Editing a nanobody against Cmr5

The target is the CRISPR type III-B/RAMP module-associated protein Cmr5 from Dethiosulfovibrio.

Target sequence: MTVTREQCFAQRAFKAVSDRIDGFGGSDRDKKLKEYKSFVRSFPALIQSCGLAQALAFAISKNHGDVVEDLMATLDHQGNSQDFQESVRTCQLRDYMRKSREAMDAAGWVKRYADGLIEDKE

Starting nanobody, numbered sequentially along the chain: QVQLQESGGGLVQAGGSLRLSCAASGSSSSIIGMGWYRQAPGKQREFVAISVEESTRYAGSVKGRFTISRDNAKNTVYLQMNSLEPEDTAVYYCNVMTPTGQYWGQGTQVTVSA

The two are predicted to dock like this:
């Protein structure tokens, strides 16, 4: 059976978000879930408005390395966050545009699952 | 262009069981995931259960009592609801996810009396 890129992103994002939700614990679990969901909801648009390289740096500066990791898992990117950021900073323009489009798509799947699986609590 | 039809709701006494069904039709796109959400009066819609490929996930409030299953040949998802409580009273919505978007059913009422 042939599996499309969107099907792969969907499956990987489901696992990444599920594992993230299960990984938050302790007395501030609800706060961490809320912060994760909030950042993930804005992340695709951030990539589009600021570019992939700046969006990644911003996520790290806001202590959302978790979102970068979940994006990387969805993309099936081998290596660590620093390698991913370096590859984005140093690639040719054609590759940068492709990477940015793929990353927006993948981040969109992470957003869809965060929206669907994380409850809004007050 | 996916049409969804929920069925199986109704009135049941606390401790009882119900089984919901949702059949998807009208789309040539591959269905990635199927799931259930619910909305009680005056509350926001909340997640209940989802099946994506070979994986499932449940809301904590229903884990152990509800079971999601799929018949891929019929593009149908089921929700077996056991040990029902009055707090489970809500309109239950089917959700279907494809590569191009999400689709929602019209909902089926589940009412659990004390």
């Amino acid at each position: 059976m042939t599996v499309t890129r969107e099907q792969c992103f969907a499956q990987r994002a489901f696992k990444a978000v599920s594992d993230r939700i299960d990984g938050f614990g302790g007395s501030d679990r609800d706060k961490k879930l809320k912060e994760y969901k909030s950042f993930v909801r804005s992340f695709p648009a951030l990539i589009q408005s600021c570019g992939l390289a700046q969006a990644l740096a911003f996520a790290i500066s806001k202590n959302h390395g978790d979102v970068v990791e979940d994006l990387m898992a969805t993309l099936d990117h081998q290596g660590n966050s620093q390698d991913f950021q370096e590859s984005v900073r140093t690639c040719q323009l054609r590759d940068y545009m492709r990477k940015s489009r793929e990353a927006m798509d993948a981040a969109g799947w992470v957003k869809r699952y965060a929206d669907g699986l994380i409850e809004d609590k007050e | 262009q996916v049409q969804l039809q929920e069925s199986g709701g109704g009135l049941v006494q606390a401790g009882g069981s119900l089984r919901l069904s949702c059949a998807a039709s009208g789309s040539s796109s591959s269905i990635i995931g199927m799931g259930w959400y619910r909305q009680a009066p005056g509350k926001q819609r909340e997640f209940v259960a989802i099946s994506v490929e070979e994986s499932t996930r449940y809301a904590g409030s229903v884990k152990g009592r509800f079971t999601i299953s799929r018949d891929n040949a019929k593009n149908t998802v089921y929700l077996q609801m056991n040990s029902l409580e009055p707090e489970d009273t809500a309109v239950y919505y089917c959700n279907v996810m494809t590569p191009t978007g999400q689709y929602w059913g019209q909902g089926t009422q589940v009412t659990v009396s004390a």

All structures and binding effects described here are computational predictions that have not been tested by experiment.

The first candidate carries R57N. In the nanobody's CDR2, R57 lies against target F14, S18, I21 and L117 and forms a salt bridge with target D22. The candidate underperforms the starting design in silico by a wide margin and is dropped. No reliable bound arrangement emerges for it. Asparagine is short and neutral, so it probably loses both the charge pairing and the long stem with which arginine covers nonpolar surface.

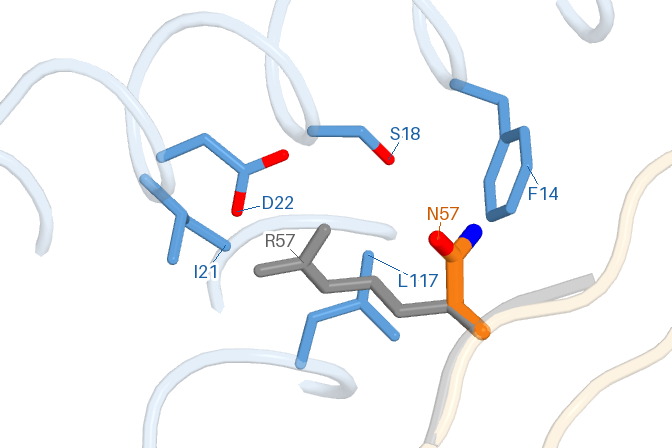
R57N is overlaid on the earlier pose near target F14, S18, I21, D22 and L117, with the old side chain gray, the new one orange and target residues blue. Dashes in these pictures mark polar contacts in a single prediction; the discussion ignores those that don't recur across predictions.

P99A edits a CDR3 proline that only grazes target E6, W109 and R112. Predicted binding is essentially unchanged, and the starting design is retained. Alanine rests against E6, which suggests that a small side chain serves here about as well as the rigid ring.

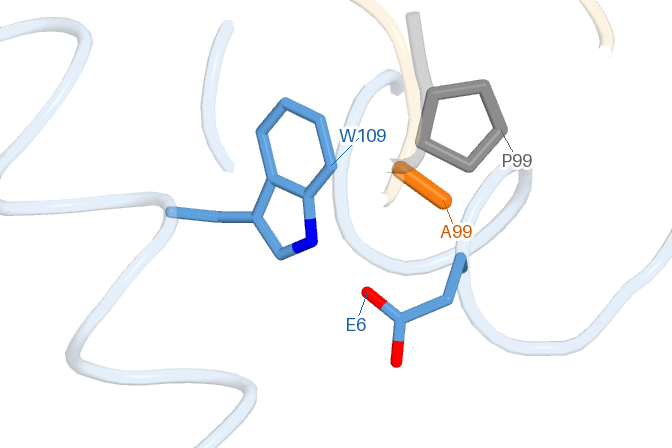
P99A is shown with target E6 and W109.

R57Y/T98Y replaces the arginine paired with target D22, along with a CDR3 threonine at the fringe of target W109 and R112. The result is a large predicted loss, and neither edit is kept. The nanobody cannot be placed with confidence. Tyrosine offers packing surface but no positive charge, so the missing salt bridge is a plausible cause, although added bulk at position 98 may also contribute.

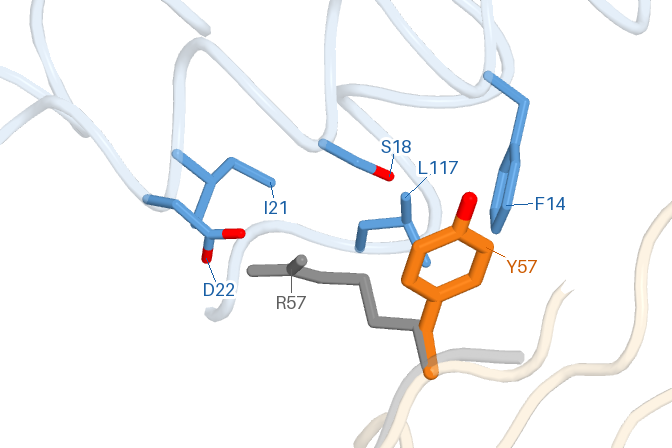
R57Y is overlaid on the earlier pose beside target F14, S18, I21, D22 and L117.

V52L/R57Y/M97P pairs the same arginine replacement with edits to V52 in CDR2, which touches target F14, and M97 in CDR3, which lies on target W109 and Y113. Predicted binding is far weaker, so the starting design stands. Again the pose is uncertain. Losing R57 might be enough, but proline also restricts the backbone and removes a flexible side chain suited to aromatic rings, and these effects cannot be separated.

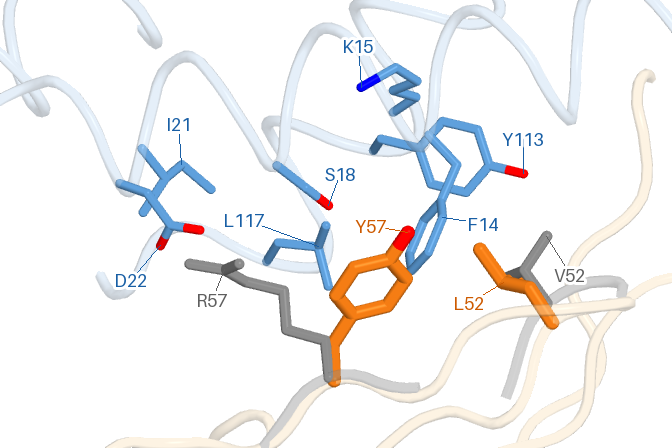
R57Y and V52L are overlaid on the earlier pose among target F14, K15, S18, I21, D22, Y113 and L117.

S28D/E53G alters a CDR1 serine with no consistent target contact and a CDR2 glutamate that leans on target Q11. This candidate outperforms the starting design in silico and becomes the best design so far. D28 has no steady partner either, and G53 only brushes Q11, while the nanobody's V52 now packs against that residue. Removing the glutamate may let CDR2 settle closer to the target helix, though neither edit is tested alone.

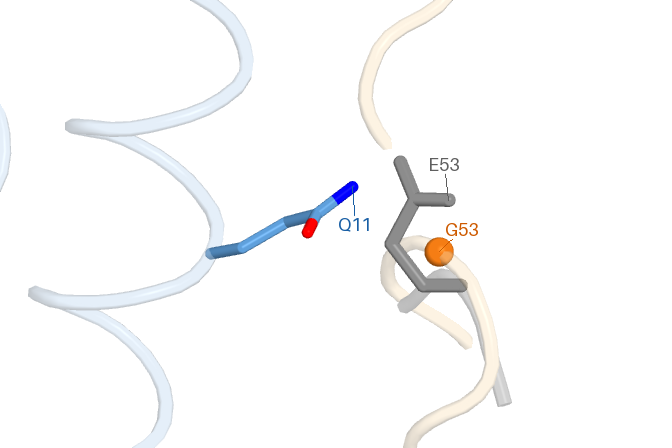
E53G is shown beside target Q11.

V52K/G53M/S55T edits CDR2, where V52 now meets target Q11, F14 and Y113, G53 skims Q11, and S55 touches F14. The candidate falls far short of the best design so far in silico and is discarded. Its modeled position on the target is unreliable. A charged lysine among aromatic rings would be costly, and methionine may crowd the space beside Q11, but no single edit can be blamed.

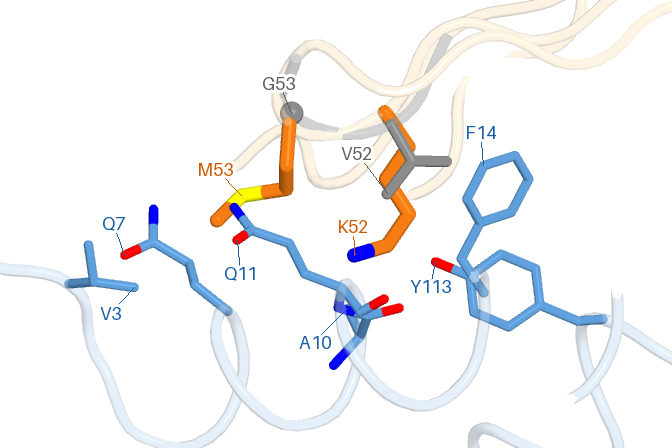
V52K and G53M are overlaid on the earlier pose near target V3, Q7, A10, Q11, F14 and Y113.

T56S trims a CDR2 residue in marginal contact with target F14. It brings neither a predicted gain nor a loss and is not adopted. Serine makes the same glancing contact, so the threonine's methyl group appears to contribute little.

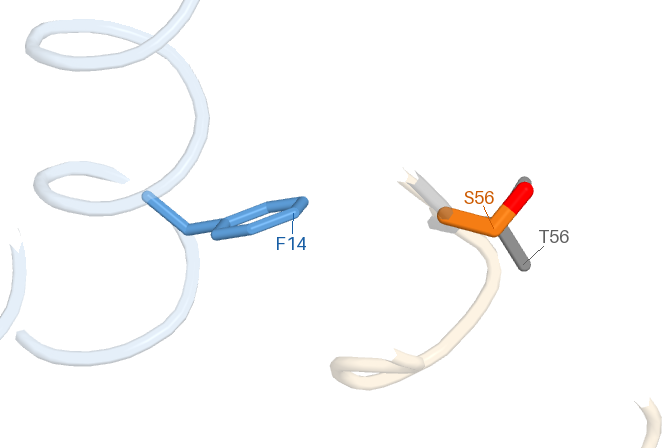
T56S is shown near target F14.

In I32L/S55L, the residues replaced are a CDR1 isoleucine resting on target Q7 and W109 and the serine beside target F14. The candidate performs on a par with the best design so far in silico and is set aside. L32 extends its contacts to target E6 and A10, and L55 reaches target K15 as well as F14. The pair evidently fits, but touching more of the target does not by itself improve the prediction.

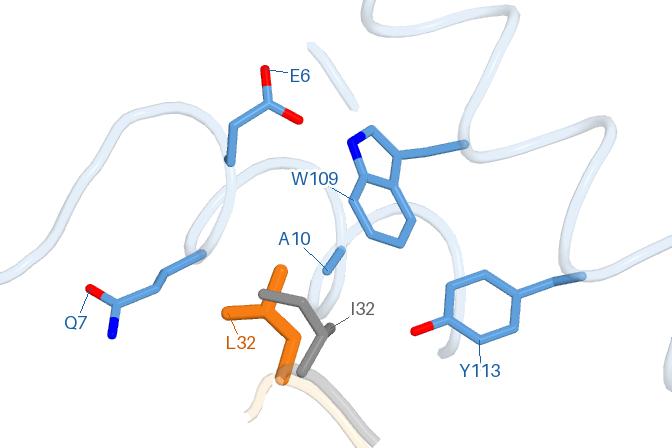
I32L is shown with target E6, Q7, A10, W109 and Y113.

V52I/T100I enlarges the valine that sits against target Q11, F14 and Y113 and replaces a CDR3 threonine just within reach of target R112. Predicted binding is weaker, and both edits are rejected. I52 keeps the aromatic contacts but loses Q11, whereas I100 remains peripheral. This points tentatively to a snug site at position 52, where even an extra carbon may disturb the fit.

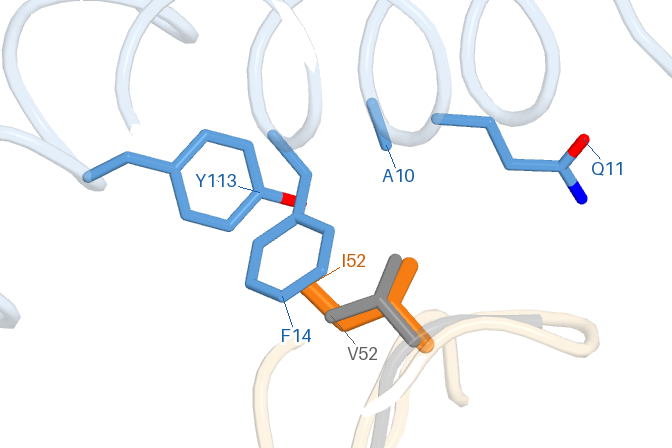
V52I is shown with target A10, Q11, F14 and Y113.

S55M changes only the CDR2 serine that touches target F14. It yields a predicted gain and is carried forward in the best design so far. Methionine spreads across target Q11, F14 and K15, while the nanobody's I32 trades contact with target Q7 for A10. A long, flexible side chain can plausibly follow both the phenylalanine ring and the carbon stems of its polar neighbors, covering surface that serine cannot reach.

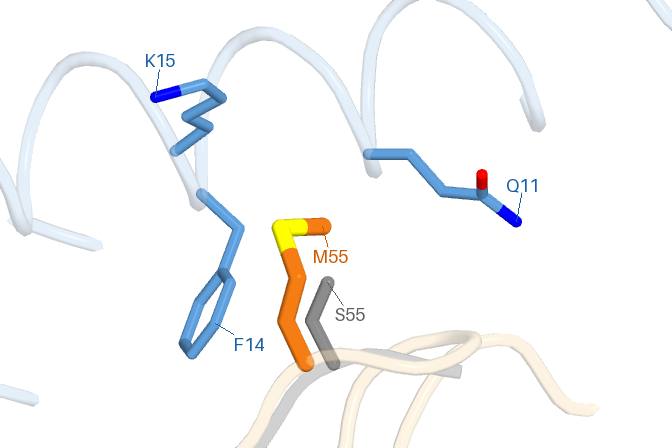
S55M is shown with target Q11, F14 and K15.

G101Y puts an aromatic ring on a CDR3 glycine that scarcely meets target R112. Predicted binding holds level, and glycine is retained. The tyrosine is no more engaged with R112, while elsewhere I32 regains target Q7 and P99 loses the contact it had developed with target E6. Position 101 seems to lie too near the rim for extra bulk to help.

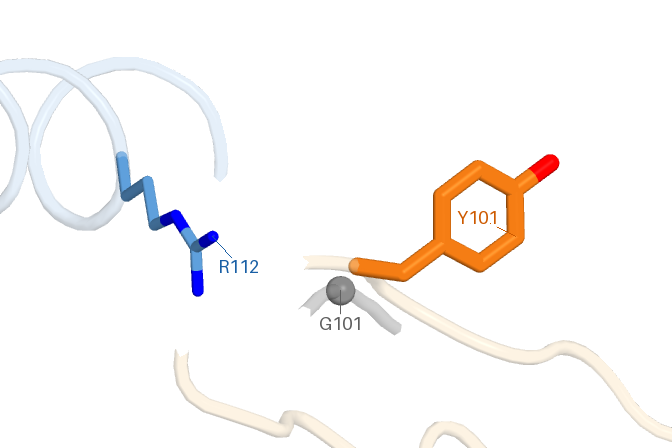
G101Y is shown near target R112.

I32L/G33A/P99A combines edits to I32, now against target A10 and W109, to its CDR1 neighbor G33, which has no regular partner, and to P99, beside target E6. The combination outperforms the best design so far in silico and takes its place. L32 spans target E6, Q7, A10 and W109, and A33 lightly touches target Y113. A99 keeps E6 and hydrogen-bonds through its backbone to target R112. The nanobody's I50 also gains Y113, while M55 loses target K15. Better seating of both CDR1 and CDR3 may explain the gain. P99A alone and I32L with S55L made no difference earlier, so the edits may cooperate, or G33A may matter more than its faint contact suggests.

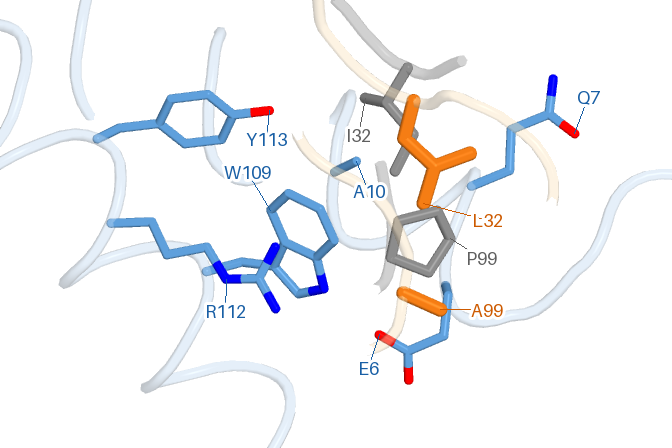
I32L and P99A are shown with target E6, Q7, A10, W109, R112 and Y113.

S30P/T98N changes a CDR1 serine without a stable target contact and the CDR3 threonine whose backbone now hydrogen-bonds to target R112. There is no appreciable change in predicted binding, and neither edit is taken up. P30 likewise finds no partner, and N98 preserves the bond, as is reasonable for an interaction made by the main chain.

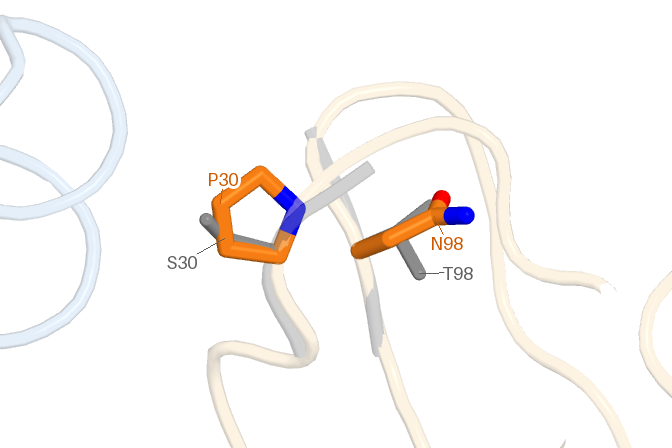
T98N and S30P are shown, with no target residue near enough to be drawn.

T98N is next examined alone, at the same residue bonded to target R112. In silico it matches the best design so far, which keeps its threonine. The backbone bond persists, supporting the view that these similarly sized polar side chains are interchangeable here.

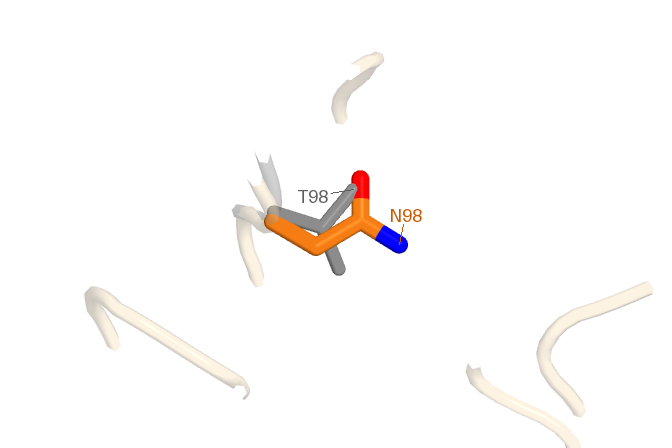
T98N is shown, with no target residue in drawing range.

T100L/G101S replaces neighboring CDR3 residues that both lie at the edge of target R112. Predicted binding is about as strong as before, and the pair is left out. Both new residues remain barely in contact. Tolerance of leucine at position 100 also hints that the earlier loss with V52I/T100I arose at position 52.

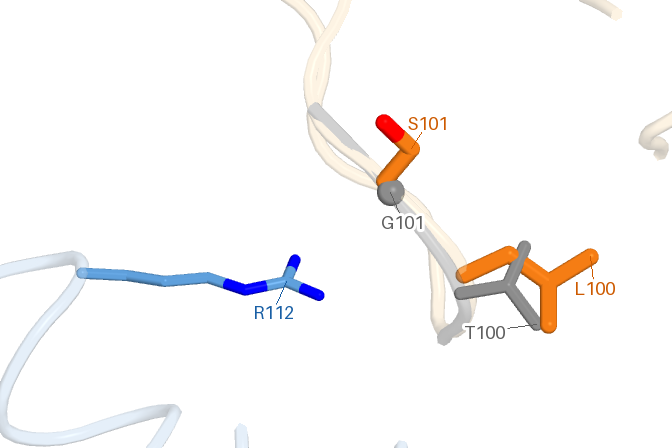
T100L and G101S are shown near target R112.

M55S restores serine in place of the methionine, which at this stage contacts target Q11 and F14. The outcome in silico is effectively a tie, and M55 stays. Serine keeps F14 but gives up Q11. The earlier advantage of methionine thus seems to depend on the surrounding design, perhaps fading when the contact with target K15 was lost.

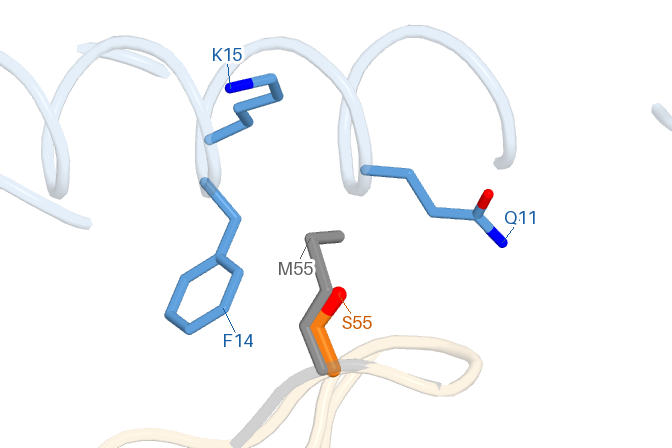
M55S is shown with target Q11, F14 and K15.

V52S/G53L/G101N edits the valine against target Q11, F14 and Y113, the glycine skimming Q11, and the glycine at the margin of target R112. A large predicted loss follows, and the edits are not kept. S52 retains F14 and hydrogen-bonds to Y113 but loses Q11, which L53 now contacts, while N101 stays peripheral. Since position 101 has tolerated other residues, the likelier cause lies in CDR2, where a hydrogen bond may poorly replace valine's nonpolar packing and leucine may hinder a close approach.

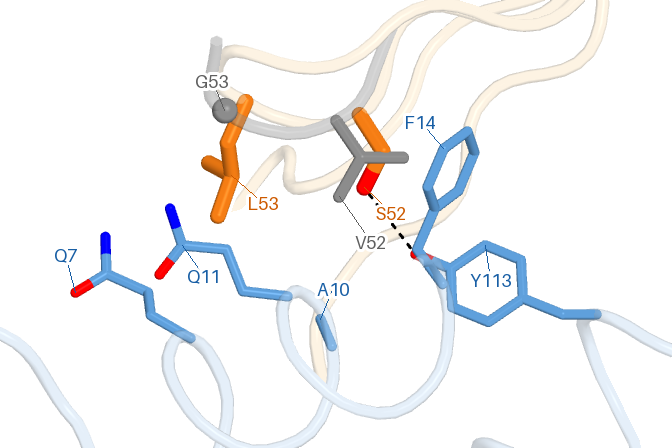
V52S and G53L are shown with target Q7, A10, Q11, F14 and Y113.

The best design overall carries S28D/I32L/G33A/E53G/S55M/P99A. Its predicted binding is far stronger than that of the starting nanobody, and its interface is modeled with confidence.

Final sequence: QVQLQESGGGLVQAGGSLRLSCAASGSDSSILAMGWYRQAPGKQREFVAISVGEMTRYAGSVKGRFTISRDNAKNTVYLQMNSLEPEDTAVYYCNVMTATGQYWGQGTQVTVSA

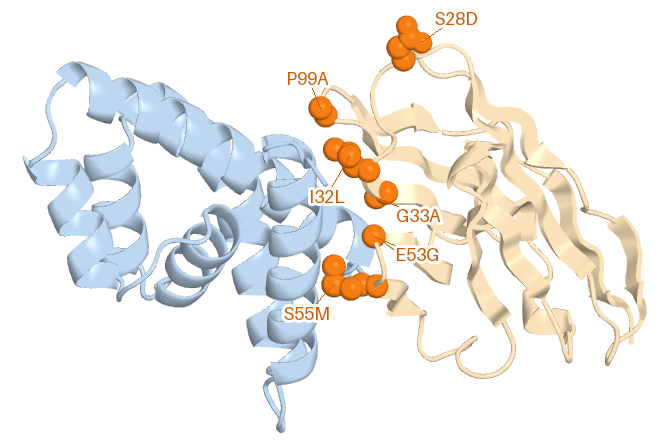
The final complex shows the target in pale blue and the nanobody in pale orange, with side chains that differ from the start as orange spheres.

The predictions favor a binder that covers the target's helical surface around F14, W109 and Y113 with well-fitted nonpolar side chains and pairs a positive charge with target D22. The clearest preference is for arginine at nanobody position 57, which supplies that charge while lying along target F14, S18 and L117. Valine at 52, supported by I50, suits the site at target F14 and Y113. Leucine at 32 and methionine at 97 cover target W109, and framework residues Y37 and F47 meet target G116 and L117, although those two are never varied.

Around this core, the favored design has glycine at 53, alanine at 33 and 99, and a CDR3 backbone that hydrogen-bonds to target R112 from positions 98 and 99. Methionine at 55 helps in one context and is dispensable in another, while positions 30, 56, 100 and 101 offer little predicted gain with the residues tried. The predictions argue most directly against removing R57. They also discourage larger, charged or polar residues at 52, bulky nonpolar residues at 53 and proline at 97, with the reservation that each of these appears only alongside other edits.